Client: The target is shikimate kinase from Flavobacteriaceae.

Its sequence is: MKIVLVGYMASGKSTVGRLLARQLGVEFIDLDDYIEQHQKKSIKTIFSEKGEIFFRKLEHQMLAEVLEKEKSIILSTGGGTPCYGTNMVTILNQSDHSIYLNLSIPNLVERISKEKDNRPLVKNIADEELPEFIGKHLFERRPYYLQAKHILDCNNLDAETVVGRIKELL

The starting minibinder is: QLTEQEKQVEEILKEYLEFAKKYGFIEPPKSFLKIIADIAGVEYEYDEEEEFDEEEFDEIAKFMLKYLKKKKENQ

Here is the predicted structure of the unmutated complex.
Amino acid sequence: MKIVLVGYMASGKSTVGRLLARQLGVEFIDLDDYIEQHQKKSIKTIFSEKGEIFFRKLEHQMLAEVLEKEKSIILSTGGGTPCYGTNMVTILNQSDHSIYLNLSIPNLVERISKEKDNRPLVKNIADEELPEFIGKHLFERRPYYLQAKHILDCNNLDAETVVGRIKELL
Amino acid sequence: QLTEQEKQVEEILKEYLEFAKKYGFIEPPKSFLKIIADIAGVEYEYDEEEEFDEEEFDEIAKFMLKYLKKKKENQ
């Protein structure tokens, strides 16, 4: 069984994914971590040395490799993964369940602002400009996330509650 | 009555309209309204070659919200 979590940065994909995998007794994979392990380089380094086109090709290859494994897994993707090439089509065709962890713009802003310095995409954006940036960026990406088999409201819910609701979808 | 997916779409549309009011019109990807319409059960077709009209988007988004509200009330 393949379960794929998609959503914007800070939506809790990895936290929810690890907890779900533990409760189901299956392997958890974070796609970004999987890529870094196979390349023995950070994604930041891959981008700076080889560029985005190279990274997106690699991302697609690693996504397909993970989804072709013969064991059950919970996969969390990067926020951009569904949005490039045929990745969302691959997710839909090769997974049993794809789940968009949906958060509102205000809740995303709150979560991201607490970790802003750790997130290269947003660390240099002033706090008062963050809601506009996140909102615009999210609207560009949501058409891909909304293709997921399930759309789950995660607003004001802790990870344990989100996992419980995912299990009801299965 | 609204399915869980229709409830999520309703909230996303409200969020976008509120966002556009505060920060100005943002042209979403052309597929955005199509995907929303498919989930909501509303017929919508768009021409990929034409520029996306702010007035057209606003009218369609408000129509979808009105449709979903009516569906919710009719049980």

Consultant: Every structure and outcome here is a computed prediction, not a measurement.

Client: The first step is F19L/F32L/I35K in the binder. What happens?

Consultant: It ranks far worse than the start, and the binder can no longer be placed reliably. Originally, F19 in its first helix lies against target I105, E132, G135, K136 and F139. In its second helix, F32 and I35 meet target P143, with I35 also reaching L146. Shrinking two aromatic side chains and adding a charge probably erodes this nonpolar packing. The start remains the incumbent, the design each step builds on until one beats it.

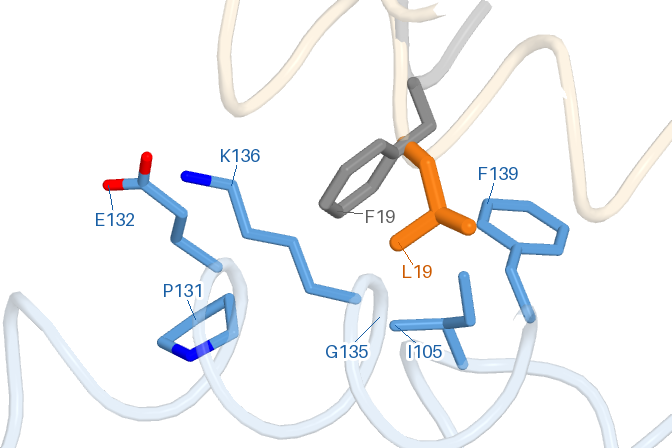
F19L is overlaid on the earlier pose, with the old side chain gray, the new one orange and target residues, including I105 and F139, blue. These views use one predicted model apiece and draw its polar contacts as dashes; only those that persist from model to model count as bonds in the text.

Client: What about I12V/I26V/F32Y?

Consultant: The modelled interface deteriorates. The three positions keep their respective target partners, R142, K136 and P143, while target L146 gains binder V12 and I39 but loses I35. Shorter valines or the added hydroxyl may fit less well, but the contacts offer no clear explanation.

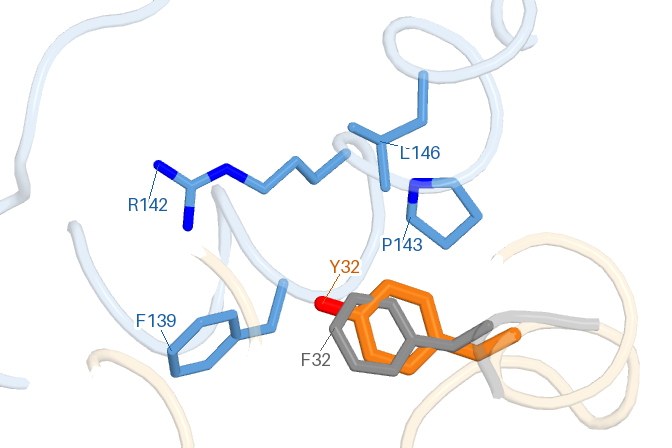
F32Y is shown with target F139, R142, P143 and L146.

Client: How does E4N/Y23Q/I39M fare?

Consultant: It is predicted to destabilize the complex severely, leaving no dependable pose. In the incumbent, E4 has no steady partner and I39 only grazes target L146 and I151, whereas Y23 rests against target E132. Losing that ring is a plausible cause, though this step does not isolate it.

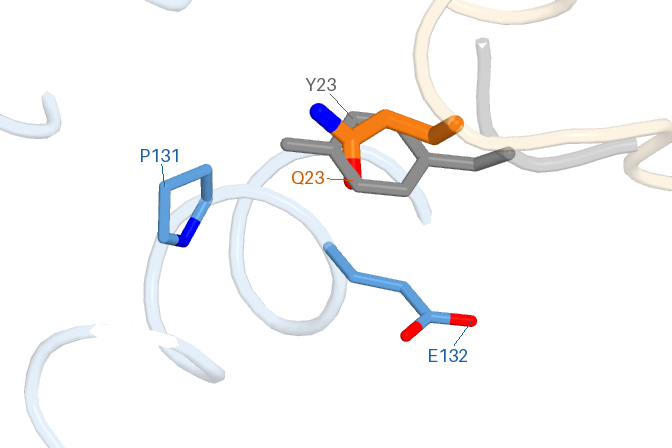
Y23Q appears beside target P131 and E132.

Client: And Y23R alone?

Consultant: The modelled interaction gets much weaker, and the binder's placement becomes uncertain. Arginine might seem a natural partner for the acidic target E132, but the result suggests that tyrosine's broad ring provides packing that a flexible, positive side chain cannot replace.

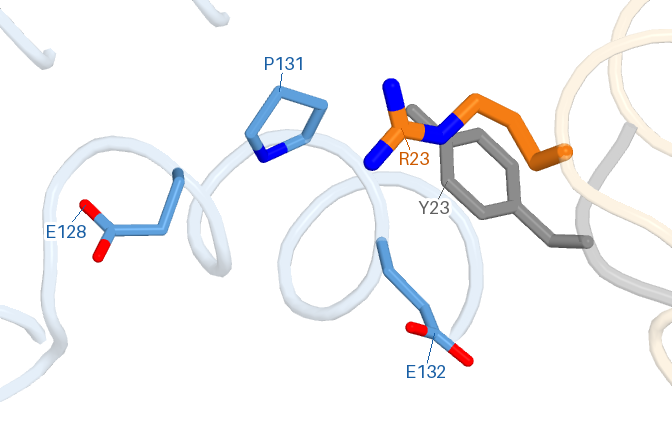
Y23R is drawn with target E128, P131 and E132.

Client: What does I12T/E15K/I26F do?

Consultant: It is predicted to impair binding greatly, with no trustworthy arrangement to inspect. Binder E15 ordinarily forms a salt bridge with target R142 and a hydrogen bond to the I105 backbone, while binder I12 leans on R142. Lysine reverses the charge and could repel that arginine. The smaller, polar T12 or the bulkier loop residue F26 may also contribute.

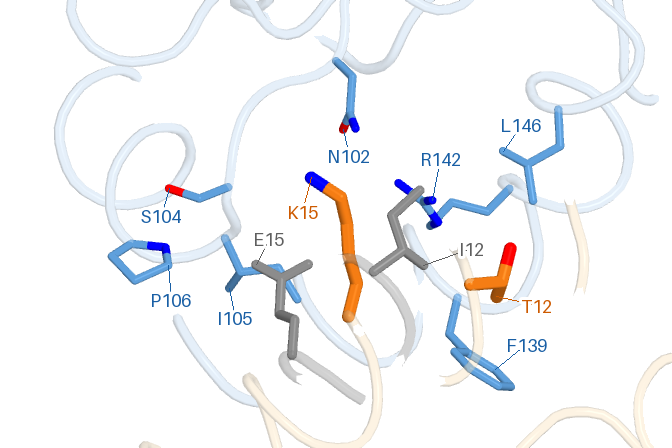
E15K and I12T are shown near target S104, I105, F139 and R142.

Client: Next is Q8N/E15L/F32V.

Consultant: This ranks far below the incumbent, and its geometry is unresolved. Leucine cannot make the polar bonds of binder E15. Asparagine may be too short to keep Q8's hydrogen bond to target N102, and valine offers target P143 less surface than F32. Any of these could matter.

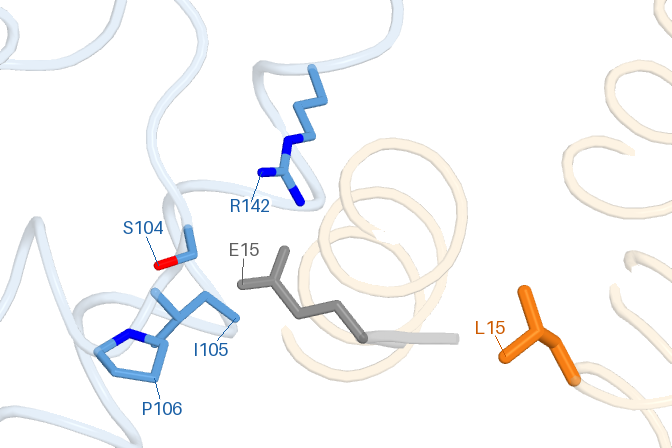
E15L is laid onto the earlier pose beside target S104, I105, P106 and R142.

Client: What happens with F19L by itself?

Consultant: The modelled interface deteriorates sharply, and no convincing pose remains. So this substitution from the first step is damaging even alone. Leucine is still hydrophobic, which suggests that the patch spanning target I105, G135 and F139 needs phenylalanine's size and flat shape.

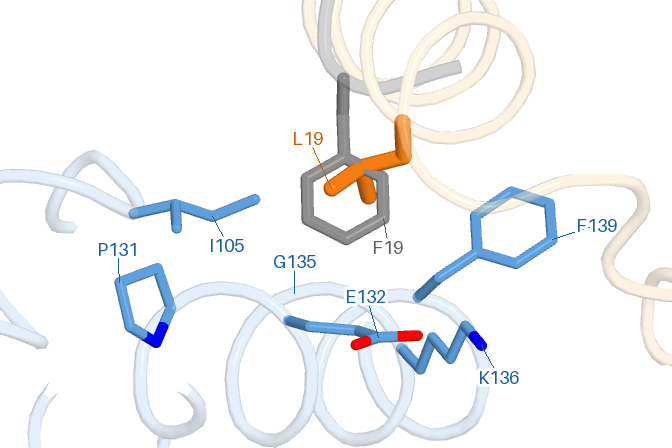
F19L appears among target I105, E132, G135, K136 and F139.

Client: How about I26F/F32D/I39V?

Consultant: Predicted binding is badly impaired, and the binder finds no definite position. F32D puts a carboxylate where a ring covers target P143, and burying charge against proline is generally costly. That is only a likely contributor, since binder I26, next to target K136, and I39 change too.

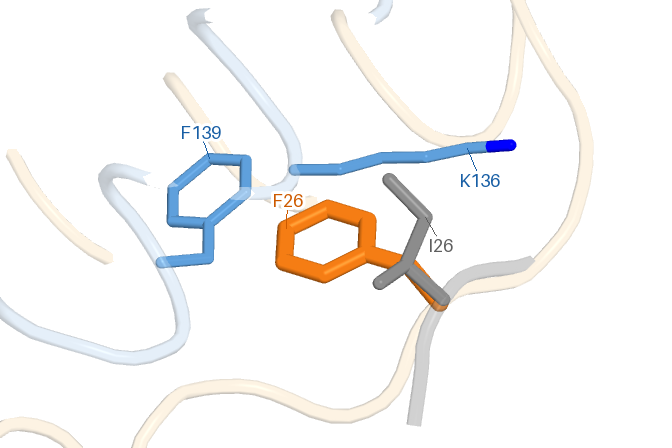
I26F is superimposed on the earlier pose with target K136 and F139.

Client: And Q5M/Q8S/E15Y?

Consultant: It ranks worse, and the binder shifts. M5 adds target L146 to the existing I151 contact, S8 hydrogen-bonds to target R142 instead of N102, and Y15 meets target I105 and G135 while bonding to the E132 backbone. However, the E15 salt bridge is gone, binder F19 loses I105 and G135, and binder E4 approaches the similarly charged target D153. The new contacts apparently fail to repay those costs.

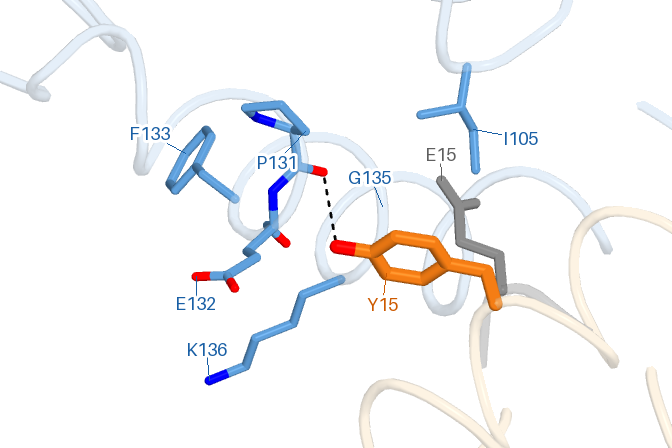
E15Y is shown near target I105, E132 and G135, with the old binder laid onto the new pose.

Client: What comes of Y23D/I36V/I39V?

Consultant: The complex is predicted to be strongly destabilized, with no reliable structure. Aspartate removes the Y23 ring and could bring negative charge beside target E132, consistent with the other losses at this position. The valines also shorten two side chains that only brush target L146, and their share is unknown.

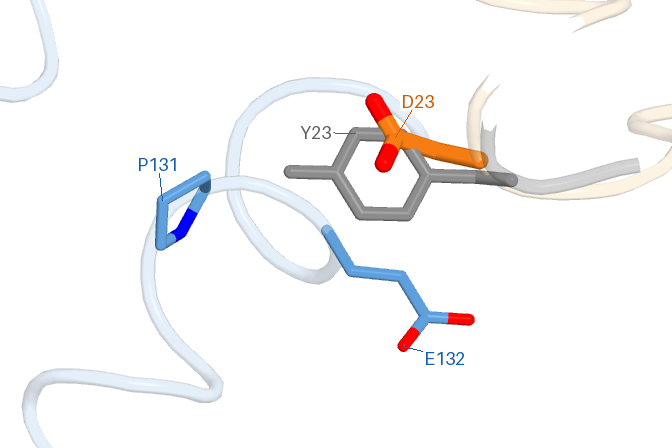
Y23D is drawn beside target P131 and E132.

Client: What comes of Q5K/F25K/I35A?

Consultant: The modelled interface improves, making this the new incumbent. K5 keeps the contact with target I151 and adds a hydrogen bond to the A148 backbone, where lysine's long reach and amino group suit a carbonyl. Loop residue K25 skims target K136, whereas F25 has no steady partner. A35 retains target L146 but gives up P143, and binder S31, F32 and I39 gain contacts with target P143, R142 and L146, respectively. Alanine may let the second helix settle closer, but no substitution can be credited alone.

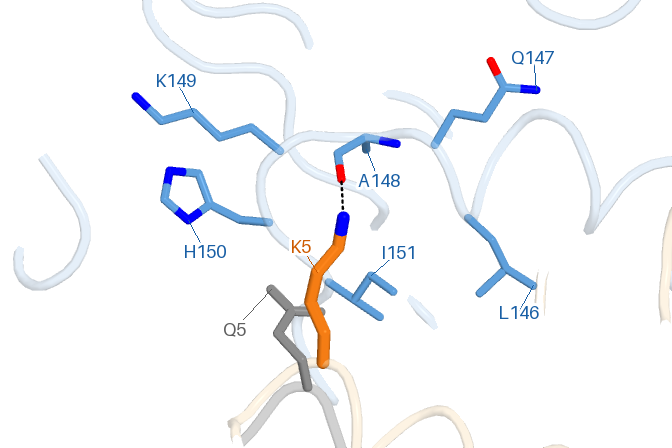
Q5K appears with target L146, A148, K149 and I151.

Client: How does S31K do on that background?

Consultant: It is predicted to stabilize the complex and is carried forward. Like serine, K31 lies against target P143, but it also reaches Y144 and hydrogen-bonds to it. The gain belongs to this substitution, probably because its longer hydrocarbon stem adds packing while delivering a polar tip to the tyrosine.

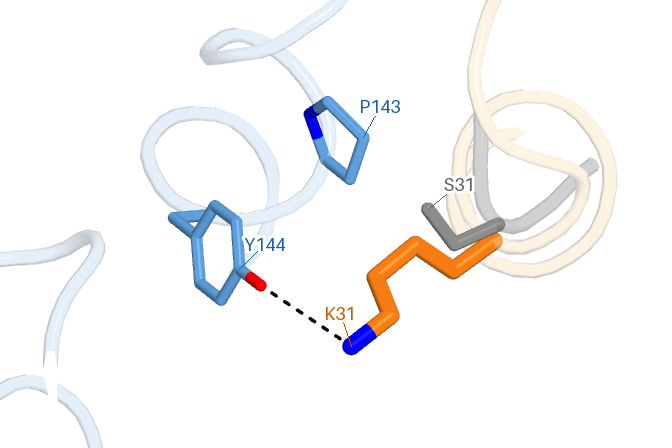
S31K is shown with target P143 and Y144.

Client: Next is K5L/Y16L/K31R.

Consultant: The modelled interaction becomes far weaker, and the pose is uncertain. Leucine cannot reproduce K5's side-chain hydrogen bond to target A148, Y16L reshapes the contact with target F139, and arginine's broader tip may fit target Y144 differently. Their effects cannot be separated.

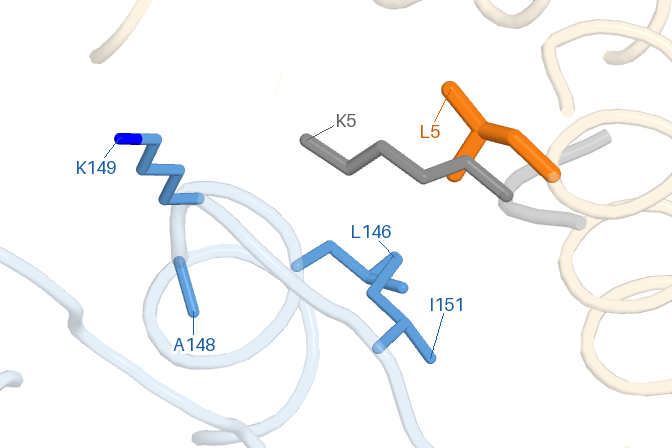
K5L is drawn near target L146, A148, K149 and I151.

Client: What about K25D/P29W/I39W?

Consultant: It ranks much worse. D25 gains a salt bridge with target K136, but W29 loses proline's contact with target E140, and W39 meets target Q147 instead of L146. Despite some new contacts elsewhere, binder K31 loses target P143 and binder A35 loses L146. The bulky tryptophans may unseat the second helix, outweighing any benefit from the salt bridge.

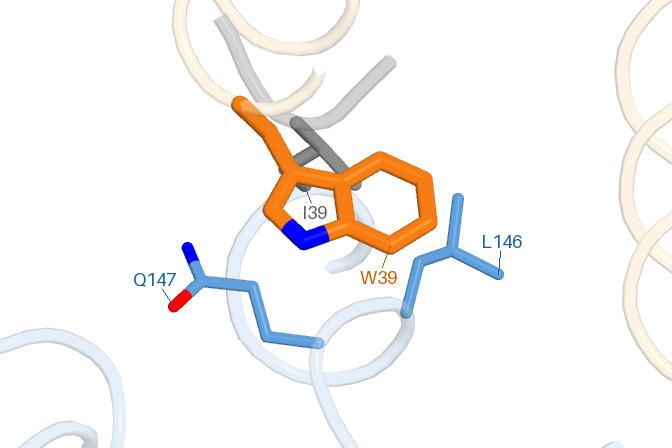
I39W appears by target L146 and Q147, with the old binder laid onto the new pose.

Client: And K5L/V9K/K25T?

Consultant: This is predicted to impair binding severely, leaving no credible placement. K5L again removes the amino group that bonds to target A148, while V9K puts charge near the nonpolar target L146. Both seem likelier causes than K25T, which alters only a glancing contact, but neither is isolated.

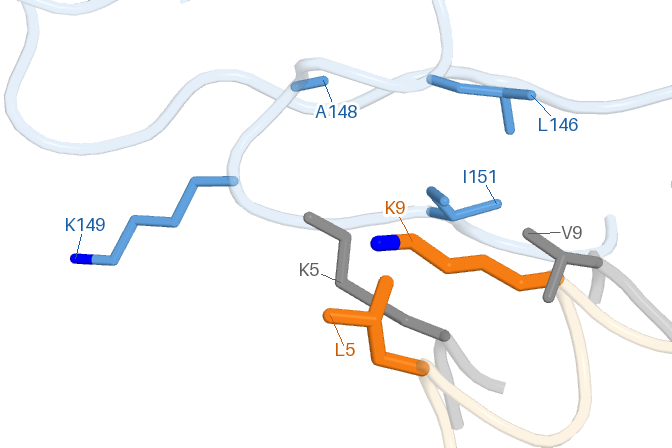
K5L and V9K are shown with target L146, A148, K149 and I151.

Client: How does Y16A/P28G/I60T fare?

Consultant: The modelled interaction gets stronger, and this becomes the incumbent. A16 still touches target F139, so the tyrosine ring appears dispensable here. G28 loses proline's faint contact with F139, and position 60, in the third helix, has no steady target partner before or after. Binder E27 now lies against target E140 despite their like charges. Less bulk or a more flexible loop might ease the fit, but the contacts do not clearly explain the gain.

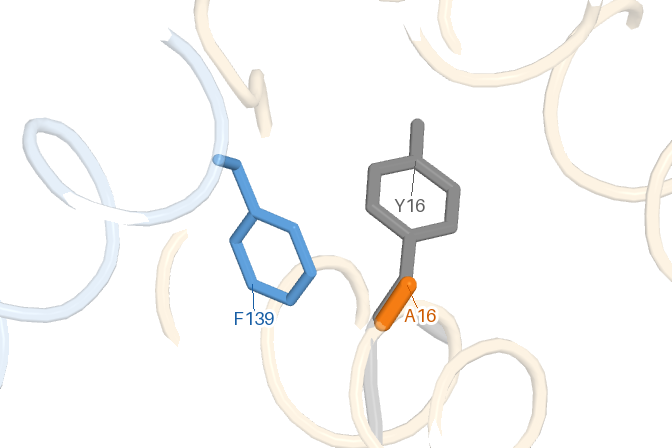
Y16A is drawn beside target F139.

Client: What does E15D do?

Consultant: It ranks worse, so E15 stays. D15 keeps both the salt bridge to target R142 and the hydrogen bond to the I105 backbone, and also touches S104. Meanwhile, binder Q8 trades its hydrogen bond to target N102 for one to the D153 backbone. Perhaps the shorter acid holds its partners only through a less favorable adjustment along the helix.

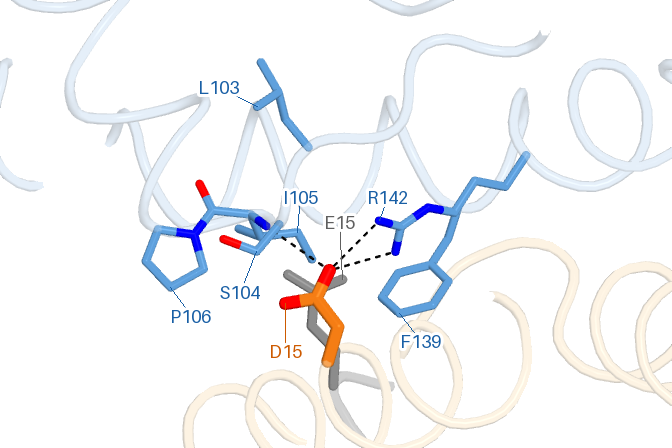
E15D appears among target S104, I105, F139 and R142.

Client: Which design is best overall?

Consultant: The incumbent carrying Q5K/Y16A/F25K/P28G/S31K/I35A/I60T, which ranks far better than the start and has a confidently predicted interface.

Its sequence is: QLTEKEKQVEEILKEALEFAKKYGKIEGPKKFLKAIADIAGVEYEYDEEEEFDEEEFDETAKFMLKYLKKKKENQ

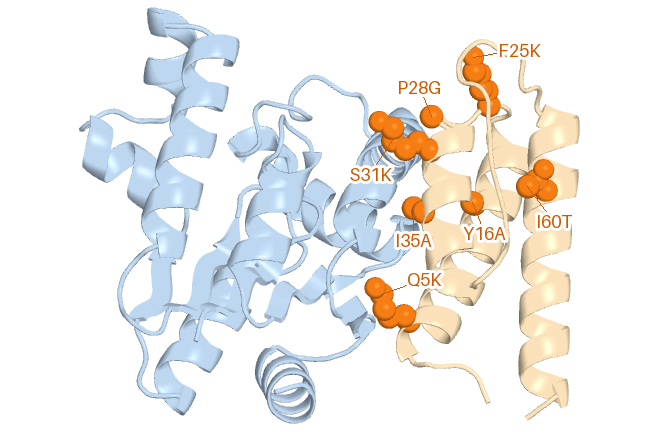
The whole final complex shows the target in pale blue and the binder in pale orange, with side chains that differ from the start as orange spheres.

Client: What does this target want from a binder?

Consultant: On the binder's first helix, the predictions favor aromatic F19 against the target's I105 and F139 patch, the Y23 ring against target E132, and glutamate at 15, long enough to link target R142 and the I105 backbone comfortably. Single substitutions support all three, as well as lysine at 31 on the second helix, reaching target Y144.

Evidence from combined substitutions is less direct. It favors hydrogen-bonding K5 and Q8 toward target A148 and N102, nonpolar I12 and F32 against target R142, and small side chains at binder positions 16 and 35. Isoleucines complete the modelled packing, with binder I26 on target F139 and binder I36 and I39 on target L146.

The predictions argue against removing the rings at binder positions 19 and 23, or shortening, neutralizing or reversing the acid at 15. More tentatively, they disfavor leucine at 5, charge at 9 or 32, and tryptophan at 29 and 39.